Reshaping an antibody Fv against a Dorea DUF551 protein

The starting design was an antibody Fv with no reliable modelled position on its target, a DUF551 domain-containing protein from Dorea, or possibly one domain of it. All structures and binding effects here were computed, so however plausible, they remain unmeasured predictions.

Target: MDKTYAPIENKSQEKIKVESIDIVVTGPKEKPYYAIKYRKVGSNDDCIGYGSYTLEYVLEWKEQCFELIEQENNDFGKWIPCSERLPKDRQIVVADIECGIEDRMCIFAYFKIVDHMEHWINANTGFPVLANVVQWTPLPELYREEQ

Starting design: VH: EVKLHQSGAELVNPGASVKISCKAPGYSFTDIFIEWVKQRPGHGLEWIGEINTELGRTNYNEKFKDKATFTADTSSNTAYMQLSSLTSDDSAVYYCAKFLLHYWGQGTTVTVSS VL: DIELTQSPSSMYASLGERVTITCKASQDFSYRINWFQQKPGKSPKTLIYHTNKLMDGVPSRFSGSGSGQDYSLIISSLEFEDMGIYYCLQLQEYPYTFGGGTKLELK

The two are predicted to dock like this:
């Protein structure tokens, strides 16, 4: 493999902390070009970083210069009004419902869109939620034992 | 558009049973509820009950719990309502519907002979 | 069971007239009234769901409103094809129940 471009050594620089990082491939099938696509922690924009025709150089650069930060679900424990945002299709959540005048309760429910119609389904019974769903919160992440 | 297709008209004897089918497109069958409604002249419309097609769970109007039985066959995208011990009071047009009665089938006329 | 009382039971109206049909529930409940139209020999067609949301393909001259026990279907300017029977339906409590219907005829 011909080394036409070597990564710059980074003696003392801190790795770039990113929420996502991928290697993207462009150009013709017989001569692919590899580049790093990433999003910095707290940024809404994707960036294109170092690229090369030599995949090994791109992988080395990725390892030397980036640190992937896995983000917690920041919505946990926060009530989200349905007027503000609906959960993902079929996502099971805790739903706060109006059962009558000034009568509220929480149920496990999920949200579906079928044929452009919005549906809330009681996750325990499998029947439609008849009451008005006011707000919702995502379920906590399940505990997992490390191996 | 979502289309529900019901089985054809039935002429049946008193005391017999009848089974009405309701076929939906496959993309909209396994994620929905099928509701059943009875319509007679002079008696308006009556909700018979519903079935969750994915889970097979049923919910009946108490008035019809001993009259109607719902089933669903996901392999054929078809829901069924069986009416038992037929009397003249069961002569009616029966509709299936889906998505909380938003979309309706064409109706199935059941006539119980005297 | 929740009883829905529609008014009027029948009416005559002229083309272009504003028509209001009412549905009164026997109990106070919050928001789940559907309205549907049925023409002679035809299956029902839902016009309004969730009290005030218009089904796709339904003309904008139809609207719904209401809260508590009192709900209305409004046709802002009556057209010939609007003749038929209109029903309200509550989806708040089991069993689901229907209004008695309002027959709308051309004057």
């Amino acid at each position: 493999m011909d080394k036409t471009y070597a990564p710059i050594e980074n003696k003392s620089q801190e790795k770039i902390k990113v929420e996502s990082i991928d290697i993207v491939v462009t150009g013709p099938k017989e001569k692919p070009y590899y580049a790093i696509k990433y999003r910095k922690v707290g940024s809404n924009d994707d960036c294109i970083g170092y690229g090369s025709y030599t995949l090994e150089y791109v992988l080395e650069w990725k390892e030397q210069c980036f640190e992937l930060i896995e983000q917690e679900n920041n919505d946990f424990g926060k009530w989200i009004p349905c007027s503000e945002r609906l959960p993902k299709d079929r996502q099971i959540v805790v739903a706060d419902i109006e059962c009558g005048i000034e009568d509220r309760m929480c149920i496990f429910a999920y949200f579906k869109i079928v044929d452009h119609m919005e549906h809330w389904i009681n996750a325990n019974t499998g029947f439609p939620v008849l009451a008005n769903v006011v707000q919702w919160t995502p379920l906590p992440e399940l505990y997992r034992e490390e191996q | 558009e979502v289309k529900l297709h019901q089985s054809g008209a039935e002429l049946v004897n008193p005391g017999a049973s009848v089974k009405i089918s309701c076929k939906a497109p496959g993309y909209s069958f396994t994620d929905i509820f099928i509701e059943w409604v009875k319509q007679r002249p002079g008696h308006g419309l009556e909700w018979i009950g519903e079935i969750n097609t994915e889970l097979g769970r049923t919910n009946y109007n108490e008035k019809f719990k001993d009259k109607a039985t719902f089933t669903a066959d996901t392999s054929s995208n078809t829901a069924y309502m069986q009416l038992s011990s037929l009397t003249s009071d069961d002569s009616a047009v029966y509709y299936c519907a889906k998505f909380l009665l938003h979309y309706w089938g064409q109706g199935t006329t059941v006539t119980v002979s005297s | 069971d929740i009883e829905l009382t529609q008014s009027p039971s029948s009416m005559y109206a002229s083309l272009g007239e504003r028509v209001t049909i009412t549905c009164k529930a026997s109990q106070d409940f919050s928001y789940r009234i559907n309205w549907f139209q049925q023409k002679p020999g035809k299956s029902p067609k839902t016009l309004i769901y969730h009290t005030n949301k218009l089904m796709d393909g339904v003309p904008s001259r139809f609207s719904g409103s209401g809260s508590g026990q009192d709900y209305s279907l409004i046709i802002s300017s009556l057209e010939f094809e609007d003749m038929g029977i209109y029903y309200c339906l509550q989806l708040q409590e089991y069993p689901y129940t229907f209004g008695g219907g309002t027959k709308l005829e051309l004057k």

HC and LC mark the antibody's heavy and light chains, each numbered sequentially, and unmarked residues belong to the target. Each step was compared with the working design, the best so far.

The first step put arginine in place of LC Gln92 and was predicted to be beneficial. The Fv now had a credible pose, with the arginine hydrogen-bonding to the backbone of Cys99 and resting against Cys99 and Ala131. Its long reach and hydrogen-bond donors probably provided an anchor. This became the working design.

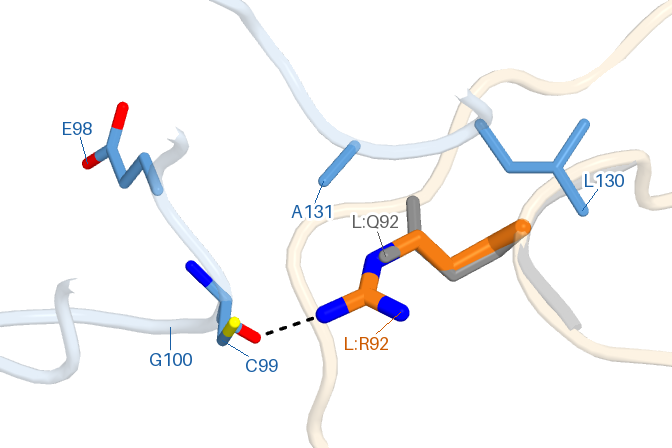
Arginine in place of LC Gln92 near Cys99 and Ala131, with the old binder overlaid on the new pose, the old side chain gray, the new orange and target residues blue. Here and below, any dashes link polar atoms that lie close in one sampled model; the description keeps to bonds found in a majority of the models.

Next came lysine in place of HC Phe33, asparagine in place of LC Phe29, glycine in place of LC Ser30 and glutamine in place of LC Glu93. The set was predicted to be strongly deleterious and was discarded. No dependable pose remained. The LC residues had made little or no contact, whereas HC Phe33 had covered Ile121, Gly126, Phe127 and Pro128, so a charge on that nonpolar patch was the likeliest culprit.

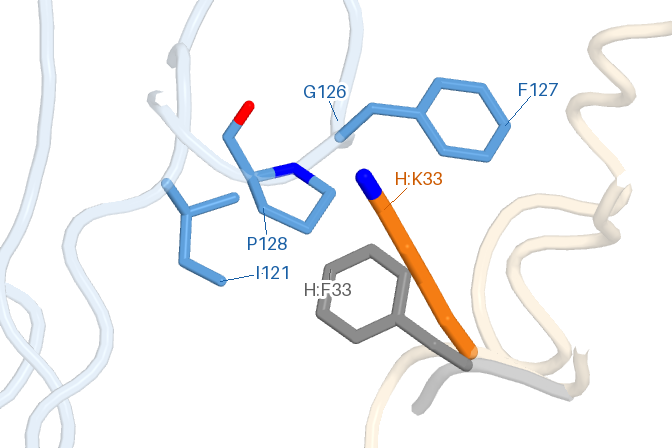
Lysine in place of HC Phe33, overlaid on the earlier pose beside Ile121, Phe127 and Pro128.

Phenylalanine in place of HC Asn59, leucine in place of LC Arg32, valine in place of LC Leu91 and tyrosine in place of LC Arg92 were together predicted to be highly deleterious. Again the Fv could not be placed with confidence. The two arginines had bonded to the backbone of Cys99, Val129 and Leu130, and losing them may have unmoored the LC. None of these swaps was kept.

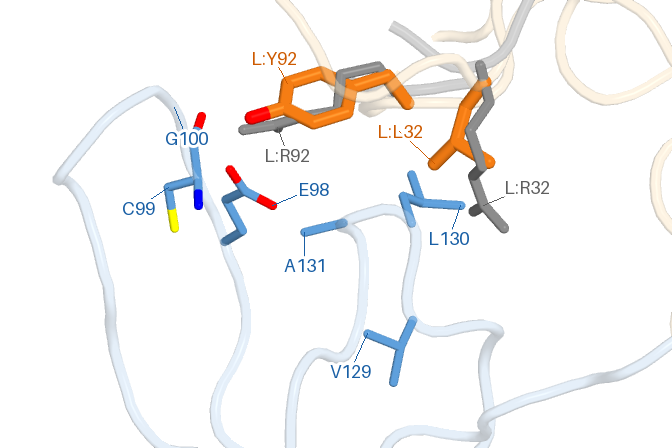
Tyrosine in place of LC Arg92 and leucine in place of LC Arg32, overlaid on the earlier pose near Cys99, Val129 and Leu130.

The following step, with aspartate in place of HC Thr30, tyrosine in place of HC Ile32 and leucine in place of HC Phe33, was predicted to be beneficial. The aspartate formed a salt bridge with Arg90, where threonine had made no lasting contact. The leucine retained only Pro128, the tyrosine found no steady partner, and LC Arg32 lost its bond to Leu130. The charge pair may explain the gain, but all three swaps went forward together.

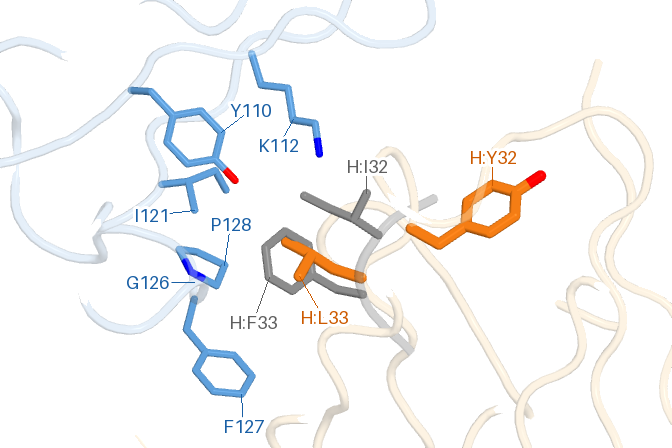
Leucine in place of HC Phe33 and tyrosine in place of HC Ile32, with Lys112, Ile121, Phe127 and Pro128.

Asparagine in place of HC Asp30, glutamine in place of HC Leu55 and tyrosine in place of HC Leu100 were predicted to be deleterious as a group. The tyrosine added His119 to the existing Pro128 contact, and position 55 stayed peripheral. Uncharged asparagine gave up the Arg90 salt bridge, perhaps the greater cost. The working design stood.

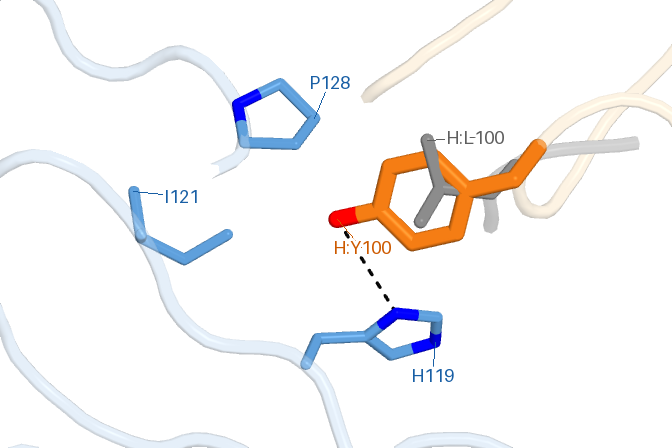
Tyrosine in place of HC Leu100, beside His119, Ile121 and Pro128.

Another step combined phenylalanine in place of HC Leu33, aspartate in place of HC His102, isoleucine in place of LC Arg32 and phenylalanine in place of LC Tyr94. It was predicted to be deleterious and was dropped. The isoleucine settled against Leu130 and Ala131, but LC 94 left Leu130 and the pose shifted. HC Asn52 and HC Arg57 lost their bonds to the backbone of Gly126 and Asn124, which new packing apparently failed to offset.

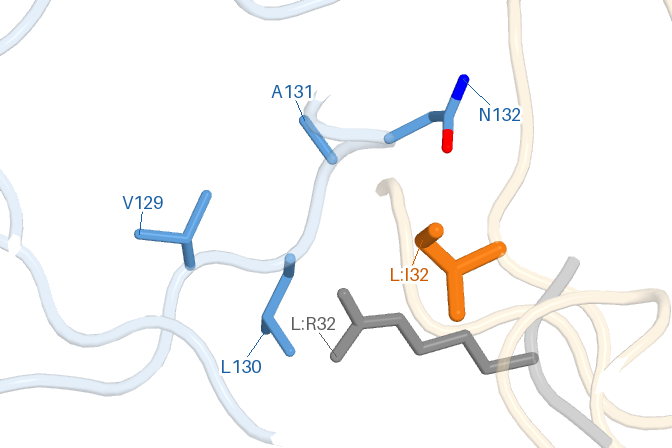
Isoleucine in place of LC Arg32, near Val129, Leu130 and Ala131.

On its own, asparagine in place of HC Phe99 was predicted to be beneficial. The ring had lain against Val114 and Met117, while the smaller amide kept Val114 and hydrogen-bonded to Asp115. HC Lys98 gained a salt bridge with Asp115 and HC Tyr32 reached Pro128. These gains seemingly outweighed the approach of HC Asp31 to the like-charged Asp115, and the swap was adopted.

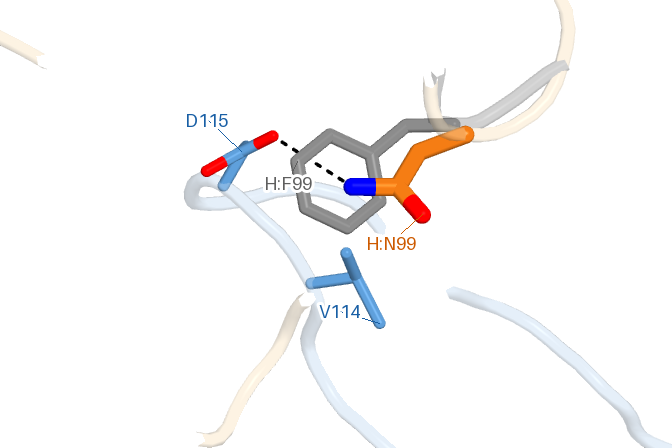
Asparagine in place of HC Phe99 beside Val114 and Asp115, with the old binder overlaid on the new pose.

Then came serine in place of HC His102, serine in place of HC Tyr103, tryptophan in place of LC Tyr49 and leucine in place of LC Met55, jointly predicted to be beneficial. HC 102 traded Met117 for a hydrogen bond to Asp115, which HC 103 no longer touched. The leucine met Met117, and the broader tryptophan, a framework residue, spanned Met117 and His119. LC Arg32 also bonded to the backbone of Val129 and Ala131, and LC Asp56 to His116. Polar and nonpolar partners seemed better matched, and all four swaps joined the working design.

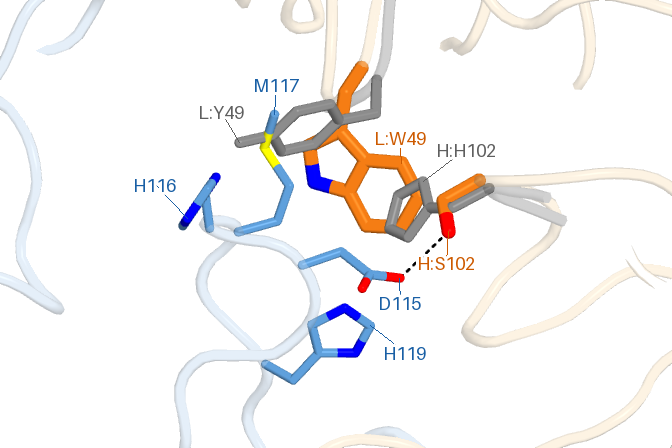
Tryptophan in place of LC Tyr49 and serine in place of HC His102, with Asp115, Met117 and His119.

Glutamine in place of LC Arg92, a reversion, was predicted to be strongly deleterious. Arginine had by then been bonding to the backbone of both Glu98 and Cys99, whereas the shorter, neutral glutamine merely grazed Leu130. This single swap supported the idea of an anchor, and arginine stayed.

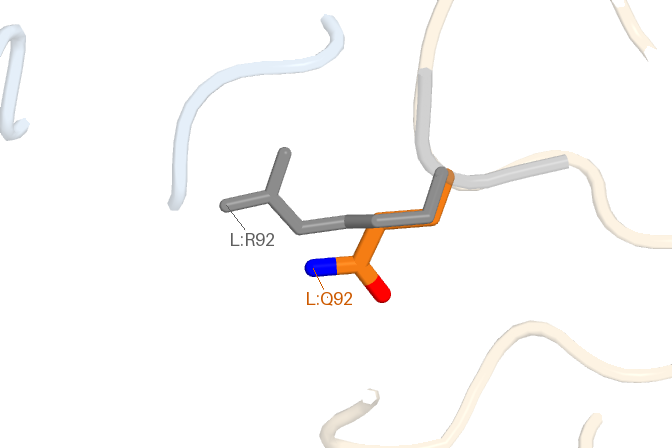
Glutamine in place of LC Arg92, shown by overlay, with no target residue close enough to draw.

Restoring phenylalanine in place of HC Asn99 was predicted to be deleterious. The ring lay on His119 and Ile121 instead of Val114, and HC Tyr32 lost its packing and hydrogen bond with His119. The bulkier residue may have crowded its neighbor out, and asparagine was retained.

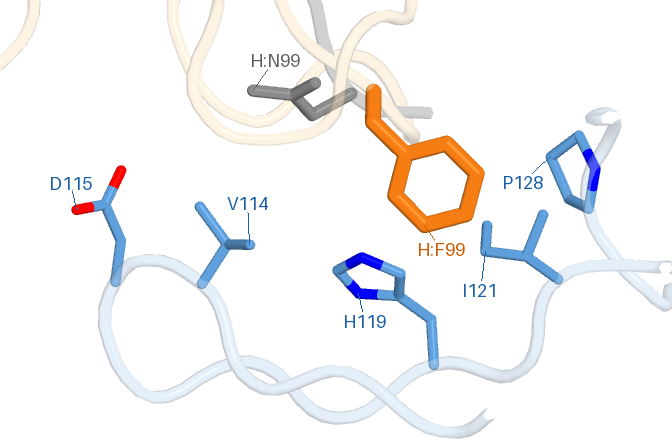
Phenylalanine in place of HC Asn99, with Val114, His119 and Ile121.

Asparagine in place of HC Leu33 was predicted to be highly deleterious. Leucine had covered Phe127 and Pro128, but asparagine kept only Phe127, and HC Tyr32 left His119. Despite new backbone hydrogen bonds elsewhere, this patch appeared to need a hydrophobic partner, consistent with the earlier lysine result. Leucine remained.

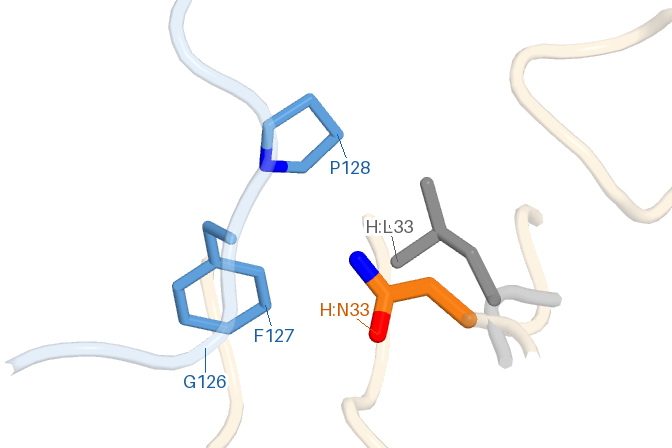
Asparagine in place of HC Leu33, beside Gly126, Phe127 and Pro128.

A step with phenylalanine in place of HC Asn99, aspartate in place of HC Ser102 and tyrosine in place of LC Arg32 was predicted to be strongly deleterious. The aspartate put negative charge beside Asp115, where serine had offered a hydrogen bond, and the tyrosine lacked arginine's backbone bonds. These changes probably compounded the cost already seen for the phenylalanine, and the set was rejected.

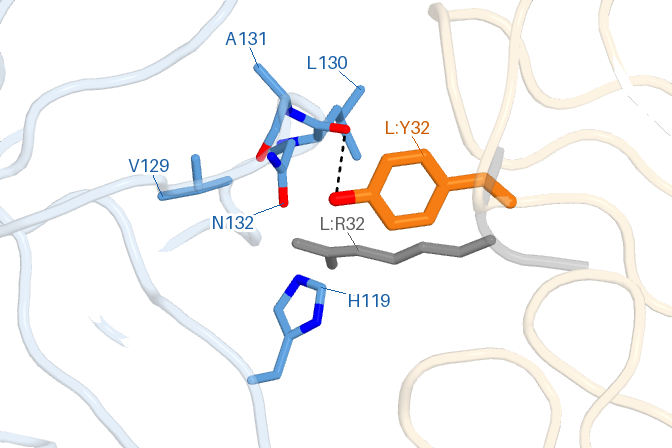
Tyrosine in place of LC Arg32, near Val129, Leu130, Ala131 and Asn132.

For isoleucine in place of LC Arg32, asparagine in place of LC Leu55 and leucine in place of LC Arg92, the predicted effect was highly deleterious. Neither aliphatic side chain could donate the arginines' hydrogen bonds, and both only brushed the target. Position 55 also lost Met117. The working design was unchanged.

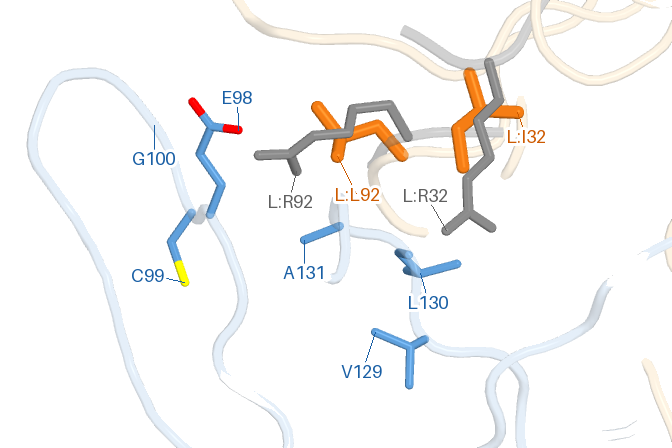
Leucine in place of LC Arg92 and isoleucine in place of LC Arg32, with Glu98, Cys99, Val129 and Ala131.

Alanine in place of LC Leu55 was predicted to be roughly neutral. Its Met117 contact vanished, with small gains and losses elsewhere. That contact therefore seemed dispensable, pointing to the arginines as the main loss in the preceding step. Leucine was left in.

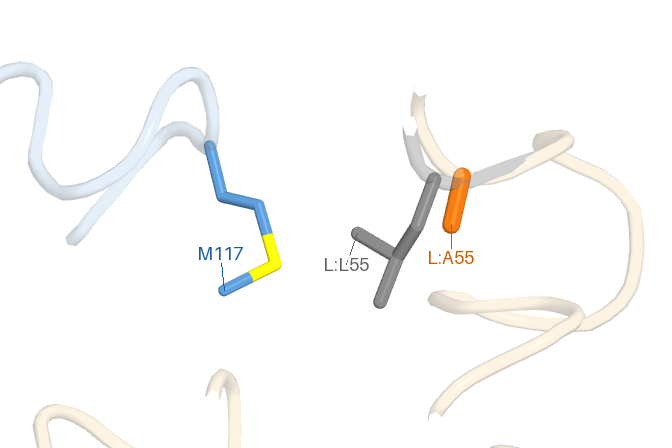
Alanine in place of LC Leu55, near Met117.

Together, glycine in place of HC Asp30, valine in place of HC Asn52, glutamine in place of HC Leu55 and lysine in place of LC Phe29 were predicted to be deleterious and were set aside. Valine lay against Phe127 but could not reproduce asparagine's bond to the Gly126 backbone. Glycine gave up only light contacts, and HC Asp31 paired with Arg90, but HC Tyr32 lost His119. The blame could not be assigned to one swap.

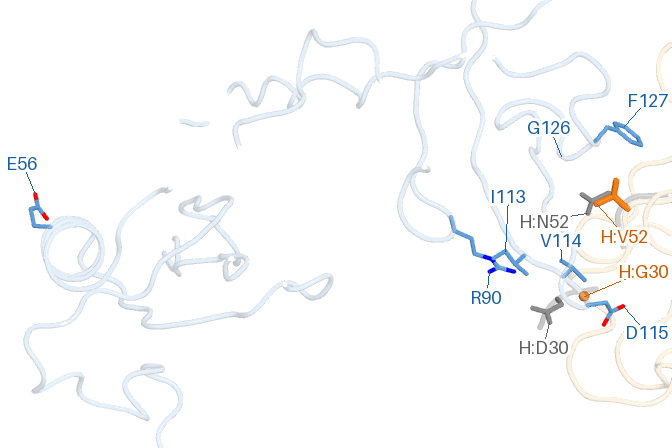
Valine in place of HC Asn52 and glycine in place of HC Asp30, with Arg90, Val114, Gly126 and Phe127.

Phenylalanine in place of HC Leu101 was predicted to be beneficial and was kept. Neither residue touched the target consistently. HC Ser102 gained packing against Asp115 while LC Arg32 lost its Ala131 bond, so the contacts did not clearly explain the improvement.

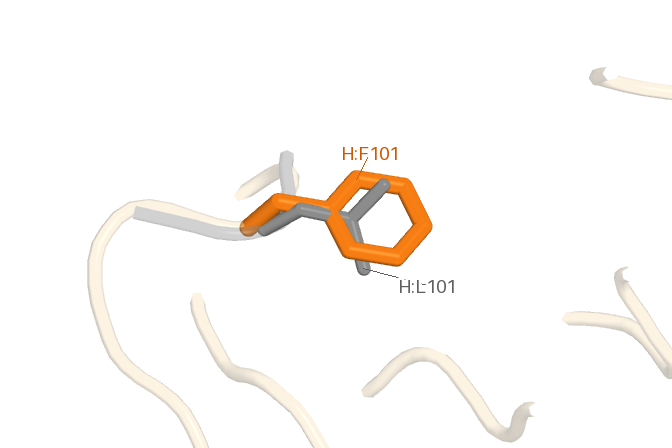
Phenylalanine in place of HC Leu101, with no target residue close enough to draw.

That design was the best overall, predicted to be far better than the start, although its modelled interface carried only moderate confidence.

Final design: VH: EVKLHQSGAELVNPGASVKISCKAPGYSFDDYLIEWVKQRPGHGLEWIGEINTELGRTNYNEKFKDKATFTADTSSNTAYMQLSSLTSDDSAVYYCAKNLFSSWGQGTTVTVSS VL: DIELTQSPSSMYASLGERVTITCKASQDFSYRINWFQQKPGKSPKTLIWHTNKLLDGVPSRFSGSGSGQDYSLIISSLEFEDMGIYYCLQLREYPYTFGGGTKLELK

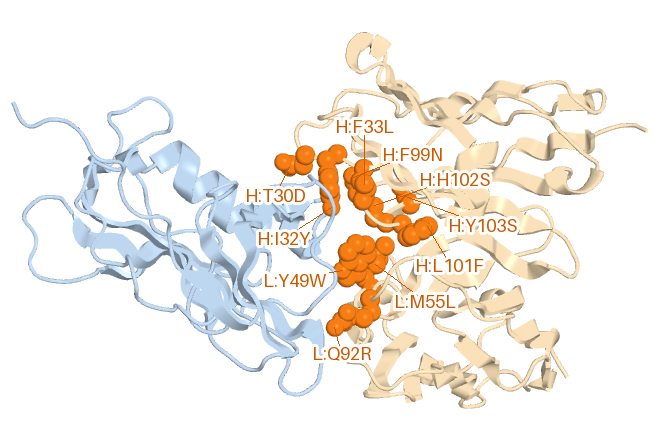
The final complex, with the target pale blue, the binder pale orange and side chains that differ from the start as orange spheres.

The predictions favored hydrogen-bond donors facing the target's exposed backbone. The clearest case was LC Arg92 at Glu98 and Cys99. LC Arg32 at Val129, HC Asn52 at Gly126 and HC Arg57 at Asn124 and Thr125 played similar roles, though none was tested alone. Phe127 and Pro128 called for a hydrophobic residue such as HC Leu33, while HC Tyr32, HC Leu100 and LC Trp49 gathered around His119, and LC Tyr94 and LC Tyr96 covered Leu130. Asp115 suited small polar residues at HC 99 and 102, backed by HC Lys98, and Arg90 suited an acid at HC 30. The predictions argued against replacing either LC arginine, putting a polar residue at HC 33 or a bulky ring at HC 99, and, more tentatively, placing an acid at HC 102 beside Asp115.